# Refining a minibinder against 5-formyltetrahydrofolate cyclo-ligase

The target was 5-formyltetrahydrofolate cyclo-ligase from Bacillota.

Target sequence: MDKNTLRKEILSQRKAMSLEEVNKKSDQVTDLLLSSEYYKNAKNIMAYIDFRNEVKTERLIKTALKDKKNIIIPISVVETRQLILSQLLDYDNELESGTYGILEPKKEFIREVEPSCIDLVLIPGVAFDRRGFRIGYGAGYYDRFLEKVDKSAPKIALSFELQMVSNAFEGPHDFPVDSIITENEVIICKR

Starting binder sequence: DLIEEVMKEISGNPELDGIFMLLFAFELYPDDFSEENKKKLIELVEKRDFSKLQKMSLKKFRR

Predicted complex (target, then binder):
Amino acid sequence: MDKNTLRKEILSQRKAMSLEEVNKKSDQVTDLLLSSEYYKNAKNIMAYIDFRNEVKTERLIKTALKDKKNIIIPISVVETRQLILSQLLDYDNELESGTYGILEPKKEFIREVEPSCIDLVLIPGVAFDRRGFRIGYGAGYYDRFLEKVDKSAPKIALSFELQMVSNAFEGPHDFPVDSIITENEVIICKR
Amino acid sequence: DLIEEVMKEISGNPELDGIFMLLFAFELYPDDFSEENKKKLIELVEKRDFSKLQKMSLKKFRR
């Protein structure tokens, strides 16, 4: 079994989820995050914008903004495989659809911030194991980015239970997340 | 057919995982690709232009 076989199996299962199931399970993940000490202690949260049946982040972002927390979202730089960070103030009005459907900030609303200010990172992926290693989409943006984030900032994966695997087949330089939140539980990752 | 052939060809080389995922995403979510990008993808696959396919993958998967 290899990473690409797992990617195909997991993405096919995730695609098969109905909109109602995605919404329900995303709300359960969001409720667990919002009630956690990770969220309560955070001021500067890096969050992804979901696409294609990932755990949805709209409600958590809007709630965090209402709670006077700062939301920071990534902008990919294709040539260098790096993420730059931009502060989001208004989910509904500051985003536009980029190439292939992922929302990014409109040019006039880019407010670049340094990675060192982030005190909570929310991480997407294709699959995760209980040790915190992840199988991504193969582009490496998050692996390069996480080197720049304060080591004390919690790195939390948002995942559906169906994305949990027994082994992520990590490389020697892969960084595991600290916790994984599924619709069923908060997993504290140990290695 | 051609897509599956190339996916088999590159499977097992971790450096080409982004291209594998691009091709699989094209099969799962073809509507994510404009007609221009569908034509470009097929052309690059026929040529096995892995450098340009990798660039397309990076644009598709900003993760």
């Amino acid at each position: 079994m290899d990473k690409n076989t797992l990617r195909k199996e997991i993405l096919s299962q995730r695609k098969a989820m109905s909109l109602e199931e995605v919404n329900k399970k995303s709300d359960q993940v969001t409720d667990l995050l919002l009630s956690s000490e990770y969220y309560k202690n955070a001021k500067n949260i890096m969050a992804y914008i979901d696409f294609r049946n990932e755990v949805k982040t709209e409600r958590l972002i809007k709630t965090a903004l209402k709670d006077k927390k700062n939301i920071i979202i990534p902008i990919s730089v294709v040539e260098t495989r790096q993420l730059i960070l931009s502060q989001l103030l208004d989910y509904d009005n500051e985003l536009e659809s980029g190439t292939y459907g992922i929302l990014e900030p409109k040019k006039e609303f880019i407010r670049e911030v340094e990675p060192s200010c982030i005190d909570l990172v929310l991480i997407p992926g294709v699959a995760f194991d209980r040790r915190g290693f992840r199988i991504g989409y193969g582009a490496g943006y998050y692996d390069r980015f996480l080197e720049k984030v304060d080591k004390s900032a919690p790195k939390i994966a948002l995942s559906f239970e169906l994305q949990m695997v027994s082994n992520a087949f990590e490389g020697p330089h892969d960084f595991p997340v600290d916790s994984i939140i599924t619709e069923n539980e908060v997993i504290i990752c140990k290695r | 057919d051609l897509i599956e052939e190339v996916m088999k060809e590159i499977s097992g080389n971790p450096e080409l995982d982004g291209i594998f995922m691009l091709l699989f995403a094209f099969e799962l979510y073809p509507d994510d690709f404009s007609e221009e990008n569908k034509k470009k993808l097929i052309e690059l696959v026929e040529k096995r232009d892995f450098s340009k396919l990798q660039k397309m993958s990076l644009k598709k998967f900003r993760r």

All structures and effects on binding were predicted by computer rather than measured.

## The binder's tail and second helix

Round 1 tried M21W+R63K. The binder's Met21, in helix 2, touched target Arg7 and Tyr137. Its terminal Arg63 lay among target Phe51, Pro124, Tyr137 and Tyr142, hydrogen-bonding to the Ile49 backbone and pairing with Glu54. Computed binding went down sharply. No reliable pose emerged, so tryptophan's bulk and lysine's more limited hydrogen bonding were only possible explanations.

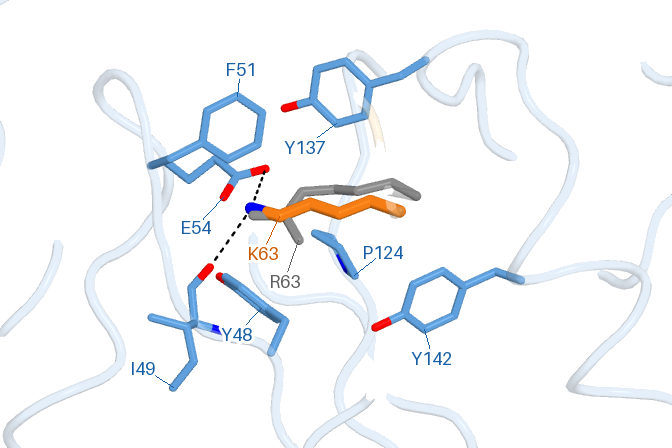
R63K near target Ile49, Glu54 and Tyr137, with the old side chain gray, the new one orange and target residues blue. Only one of the repeated predictions is pictured each time, with dashes for its possible hydrogen bonds; the text goes by what most predictions agree on, which may be fewer bonds.

Round 2 made Y29E+M56W+R62T+R63V. Binder Tyr29 rested against target Lys15 and Arg52, Met56 grazed target Tyr100, and the tail arginines formed salt bridges with target Glu104 and Glu54. The predicted loss was large. The binder could not be placed with confidence, perhaps because both tail charges were gone.

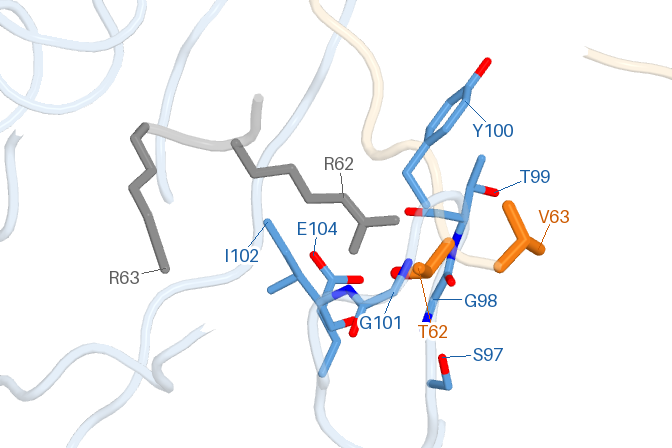
R63V and R62T, laid onto the earlier pose, with target Tyr100, Ile102 and Glu104.

In round 3, F20Y+R62I changed binder Phe20, beside target Asn4 and Lys8, and Arg62, beside target Ser76 and Glu104. The predicted effect was strongly negative. Isoleucine could not form a salt bridge, but without a dependable pose the cause stayed open.

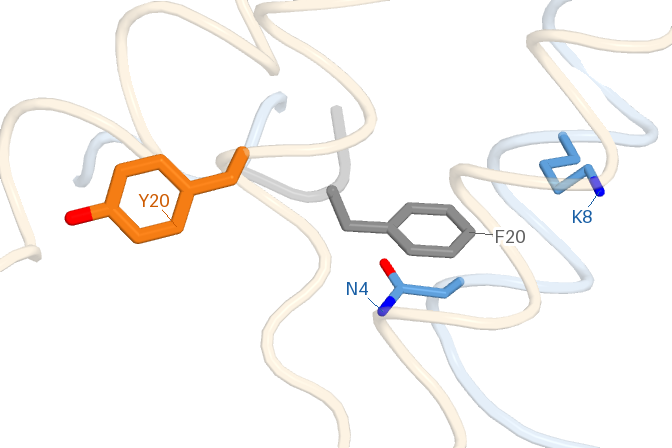
F20Y, laid onto the earlier pose, beside target Asn4 and Lys8.

Round 4 introduced F24G+N37V. Binder Phe24 covered target Lys8 and Leu11, while Asn37, in helix 3, brushed target Tyr100. Computed binding fell steeply, leaving the starting design in place. Val37 settled against target Tyr100, but Gly24 made no lasting contact. Glycine probably removed useful nonpolar surface and may have loosened the helix.

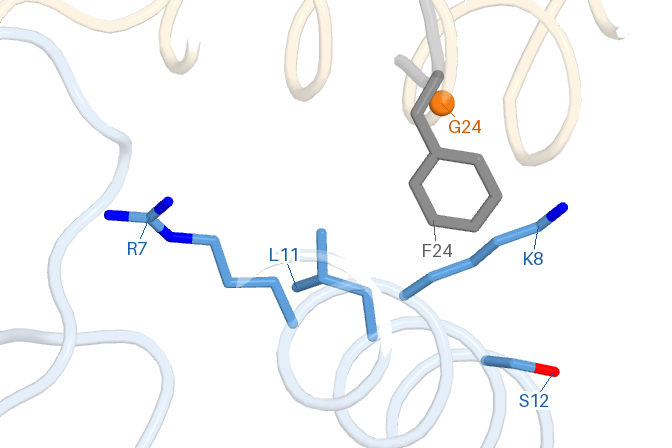
F24G opposite target Lys8 and Leu11.

## The fourth helix and the surfaces around it

Round 5 tested L58Y+K60F in helix 4. Binder Leu58 touched target Val78, Arg81, Ala139 and Tyr141, and Lys60 lay against target Tyr100. The predicted effect was positive, and this became the best design so far. Tyr58 added a hydrogen bond to target Arg81, while Phe60 contacted target Tyr100 and Arg52, with a backbone hydrogen bond to the latter. Rings plausibly suited these flat arginine and tyrosine groups, though neither mutation was tested alone.

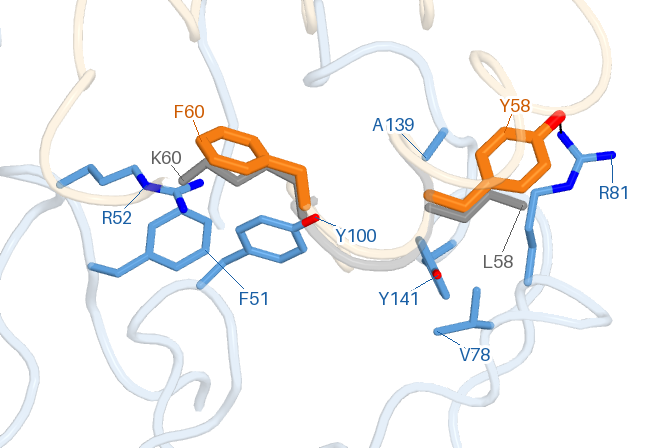
L58Y and K60F with target Arg52, Arg81, Tyr100 and Tyr141.

Building on that design, round 6 made L28Y+Y58E. Binder Leu28 touched target Leu11 and Lys15, and Tyr58 met target Arg81 and Ala139. A large predicted loss followed. Tyr28 exchanged target Leu11 for Ser12, and Glu58 paired with target Arg81 but left Ala139. The new salt bridge apparently could not offset the altered packing.

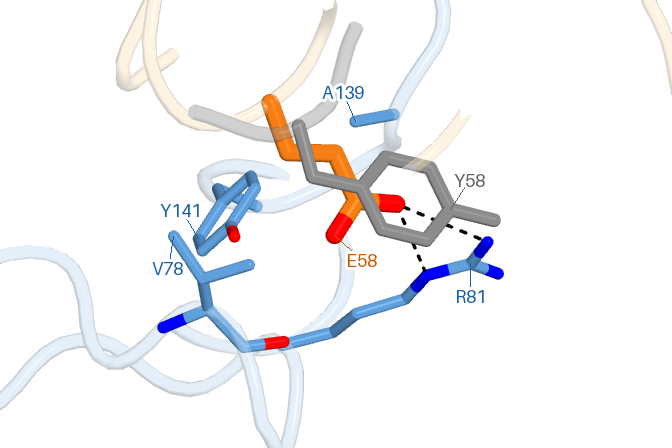
Y58E among target Val78, Arg81, Ala139 and Tyr141.

Round 7 combined F24Y+Y58F+F60K+R63Y, at positions whose target partners included Leu11, Arg81, Arg52 and Glu54, respectively. Computed binding went far down. Tyr24 gained a hydrogen bond to the target's Lys8 backbone, but the bonds to target Arg81, Arg52 and Ile49 vanished, as did the Glu54 salt bridge. Those polar losses likely outweighed the addition.

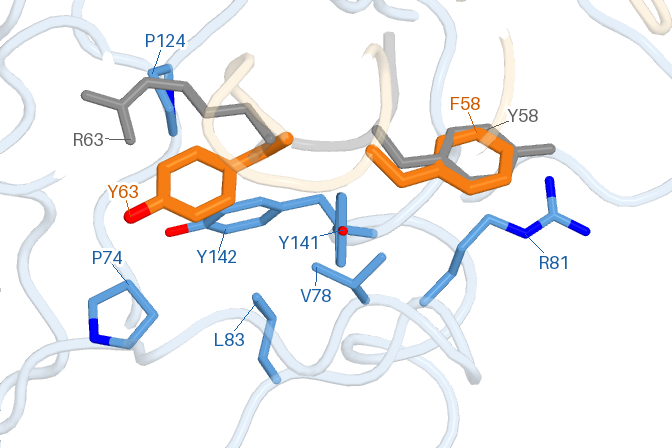
R63Y and Y58F with target Arg81, Pro124 and Tyr142.

Round 8 brought F20H+N37V+K59F+F61Y. Binder Phe20 touched target Asn4 and Lys8, Asn37 and Lys59 both met target Tyr100, and Phe61 leaned on target Tyr137. The predicted effect was strongly negative. His20 and Tyr61 kept the same partners, but binder Phe59 and Phe33 lost target Tyr100, and Val37 hardly reached it. Thinner coverage of that ring may have contributed.

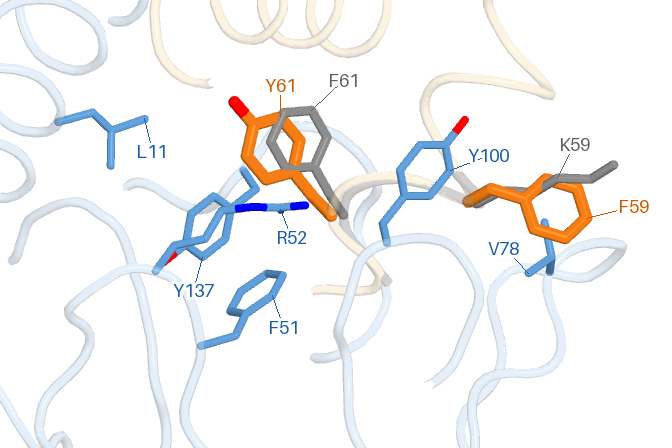
F61Y and K59F near target Val78, Tyr100 and Tyr137.

In round 9, G12K+N37E+S57G+F60K replaced binder Gly12 and Ser57, which had no stable partners, and Asn37 and Phe60, both on target Tyr100. Computed binding went down. Lys12 and Glu37 only skimmed the target, and Lys60 kept target Tyr100 but lost Arg52. That loss, or a flexible glycine within helix 4, could have been responsible.

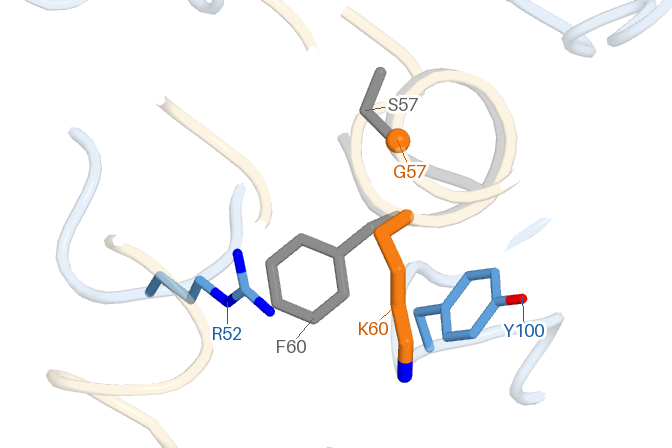
F60K and S57G with target Arg52 and Tyr100.

Round 10 tried M21E+N37L+K59I+R63V. Binder Met21 touched target Arg7, Asn37 and Lys59 touched target Tyr100, and Arg63 engaged target Ile49 and Glu54. The result was a large predicted loss. Glu21 formed a salt bridge with target Arg7, and Leu37 and Ile59 preserved their contacts. Val63, however, reached only target Tyr142, suggesting that the terminal arginine was hard to replace.

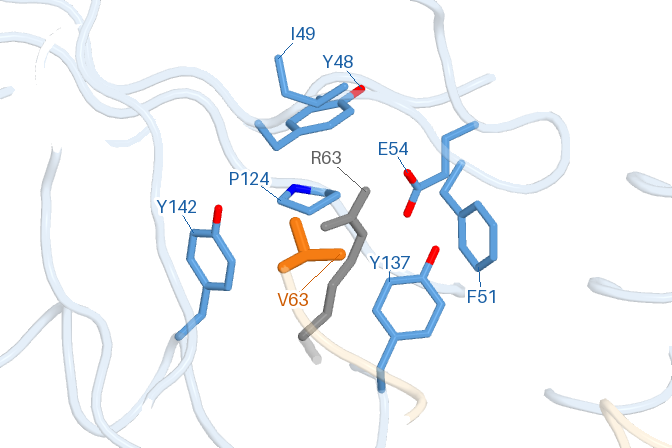
R63V with target Ile49, Glu54 and Tyr142.

Round 11 made F24V+Y29E+F61R+R62K, where the old residues' target partners included Leu11, Lys15, Tyr137 and Glu104, respectively. Computed binding dropped substantially. Glu29 paired with target Lys15, but Val24 lost target Leu11, Arg61 left target Tyr137 for Ala139, and Lys62 touched only target Tyr100. Added charge pairing again seemed a poor trade for the existing fit.

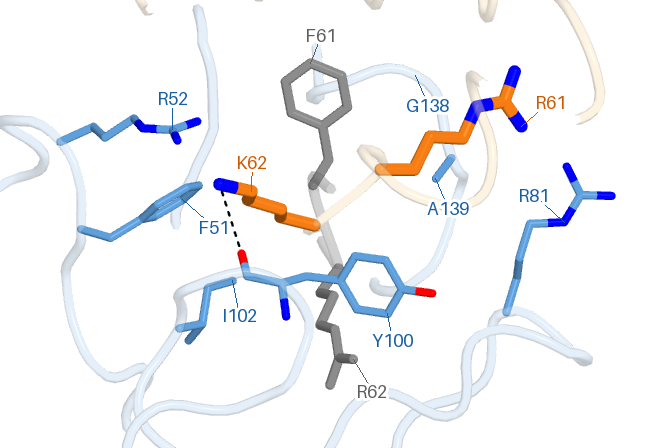
R62K and F61R near target Tyr100, Ile102 and Ala139.

Round 12 tested D17N+K59Y. Binder Asp17 hydrogen-bonded to target Asn4 and paired with Arg7, while binder Lys59 lay against target Val78 and Tyr100. The predicted effect was negative. Tyr59 kept those neighbors and Asn17 kept the hydrogen bond, making the missing salt bridge the likeliest explanation, though an unproven one.

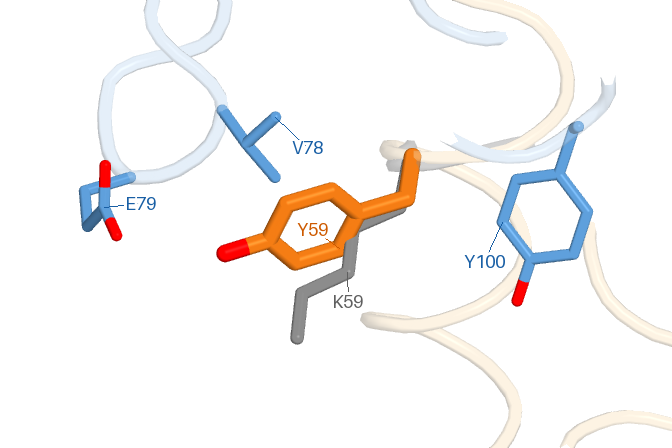
K59Y beside target Val78, Glu79 and Tyr100.

In round 13, L28F+F60L changed binder Leu28, on target Leu11 and Lys15, and Phe60, on target Arg52 and Tyr100. The predicted loss was large, so round 5 still supplied the best design so far. Like tyrosine earlier, Phe28 traded target Leu11 for Ser12, hinting that rings fitted poorly there. Leu60 also gave up target Arg52, and binder Tyr58 lost its hydrogen bond to target Arg81.

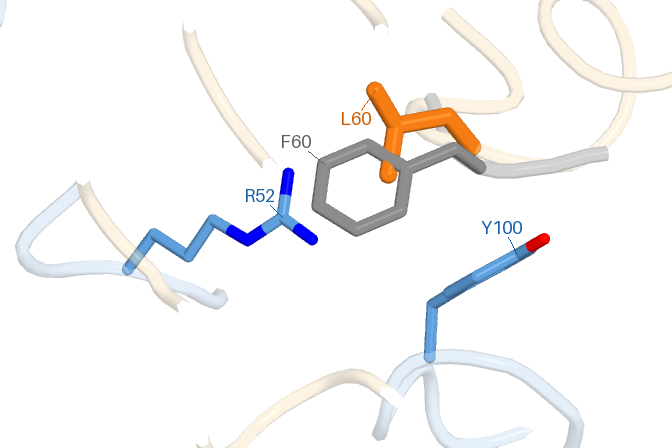
F60L next to target Arg52 and Tyr100.

## The contacts near target Lys8 and Tyr137

Round 14 combined F24L+L44A+K59R+F61I. Binder Phe24 touched target Lys8 and Leu11, Leu44 had no steady partner, Lys59 met target Val78 and Tyr100, and Phe61 met target Tyr137. Computed binding went up, and all four mutations were carried forward. Leu24 lay against target Arg7 and Lys8, Ile61 spanned target Tyr137 and Ala139, and Arg59 merely grazed target Val78. Binder Glu4 also paired with target Lys8, and Met21 regained target Tyr137. The smaller aliphatic side chains may have allowed a closer fit, but no single mutation could be credited.

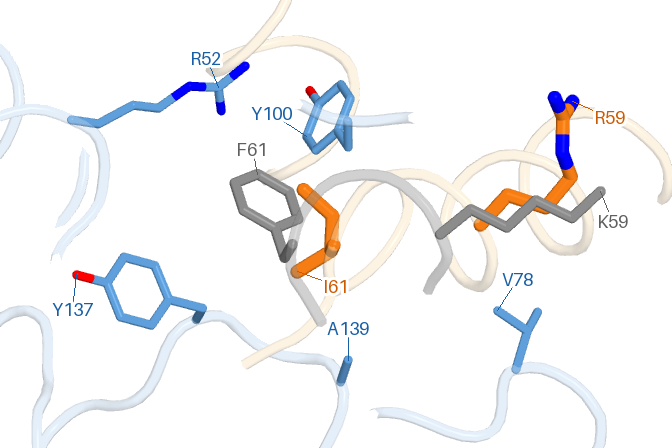
F61I and K59R with target Val78, Tyr137 and Ala139.

Round 15 applied L24Y+F60K to that design, in which binder Leu24 touched target Arg7 and Lys8, and Phe60 touched target Tyr100. The predicted effect was strongly negative. Tyr24 hydrogen-bonded to the target's Lys8 backbone, and Lys60 turned to target Ser76, Val78 and Glu104. The binder shifted, losing packing contacts with target Leu11, Arg81 and Tyr137, which probably cost more than the new bonds supplied.

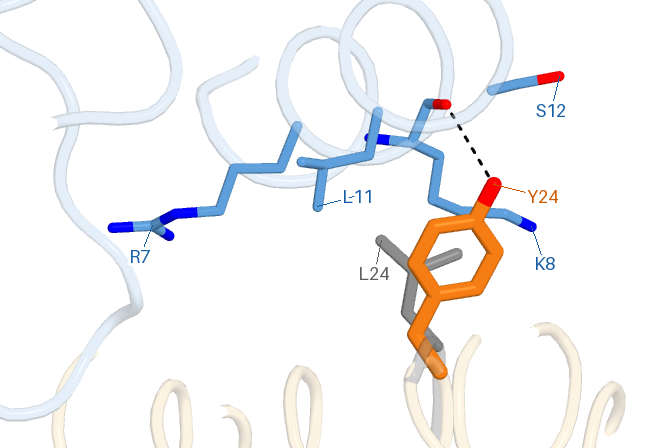
L24Y beside target Arg7, Lys8 and Leu11.

## Binder positions 16 and 54

Round 16 made L16N+Q54K, at loop and helix 4 positions with no lasting target contact. Computed binding was essentially unchanged, and the mutations were not kept. Neither new side chain engaged the target, which likely explained the neutral result.

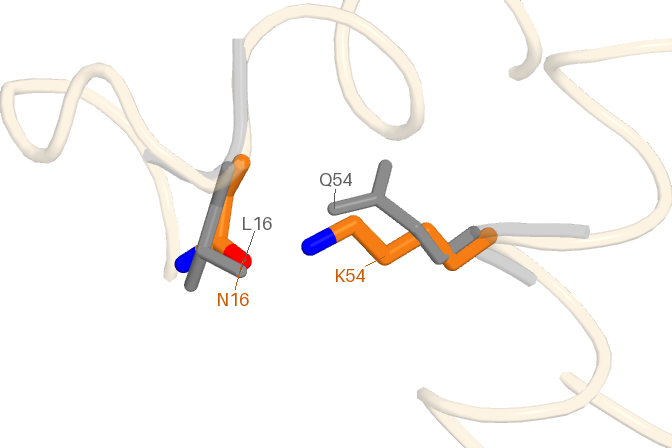
L16N and Q54K, with no target residue close enough to draw.

## The whole interface

The best design overall came from round 14 and carried F24L+L44A+L58Y+K59R+K60F+F61I. It showed a large predicted gain over the start, with a confidently modelled interface.

Final binder sequence: DLIEEVMKEISGNPELDGIFMLLLAFELYPDDFSEENKKKLIEAVEKRDFSKLQKMSYRFIRR

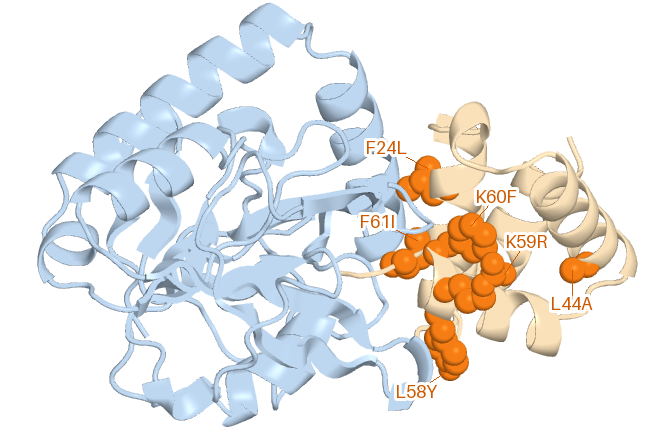
The final complex, with the target pale blue, the binder pale orange and side chains changed from the start as orange spheres.

Along the target's stretch from Asn4 to Lys15, the predictions favored nonpolar binder residues (Phe20, Met21, Leu24 and Leu28), with the acids Asp17 and Glu4 facing target Arg7 and Lys8. Binder Tyr29 and Asp32 supplied a ring and a negative charge for target Arg52.

At the binder's other end, they favored aromatic Tyr58 against target Arg81, Phe60 against target Tyr100, and aliphatic Ile61 against target Tyr137 and Ala139. They also favored keeping both tail arginines, Arg62 by target Ser76 and Arg63 reaching target Glu54 and the Ile49 backbone.

The predictions argued against replacing either arginine, neutralizing Asp17, putting rings at binder position 28, using glycine, valine or tyrosine at 24, or removing the ring at 60. Because mutations always came in groups, these preferences remained inferences. Across the rounds, a new salt bridge seldom brought a predicted gain when established contacts were lost with it.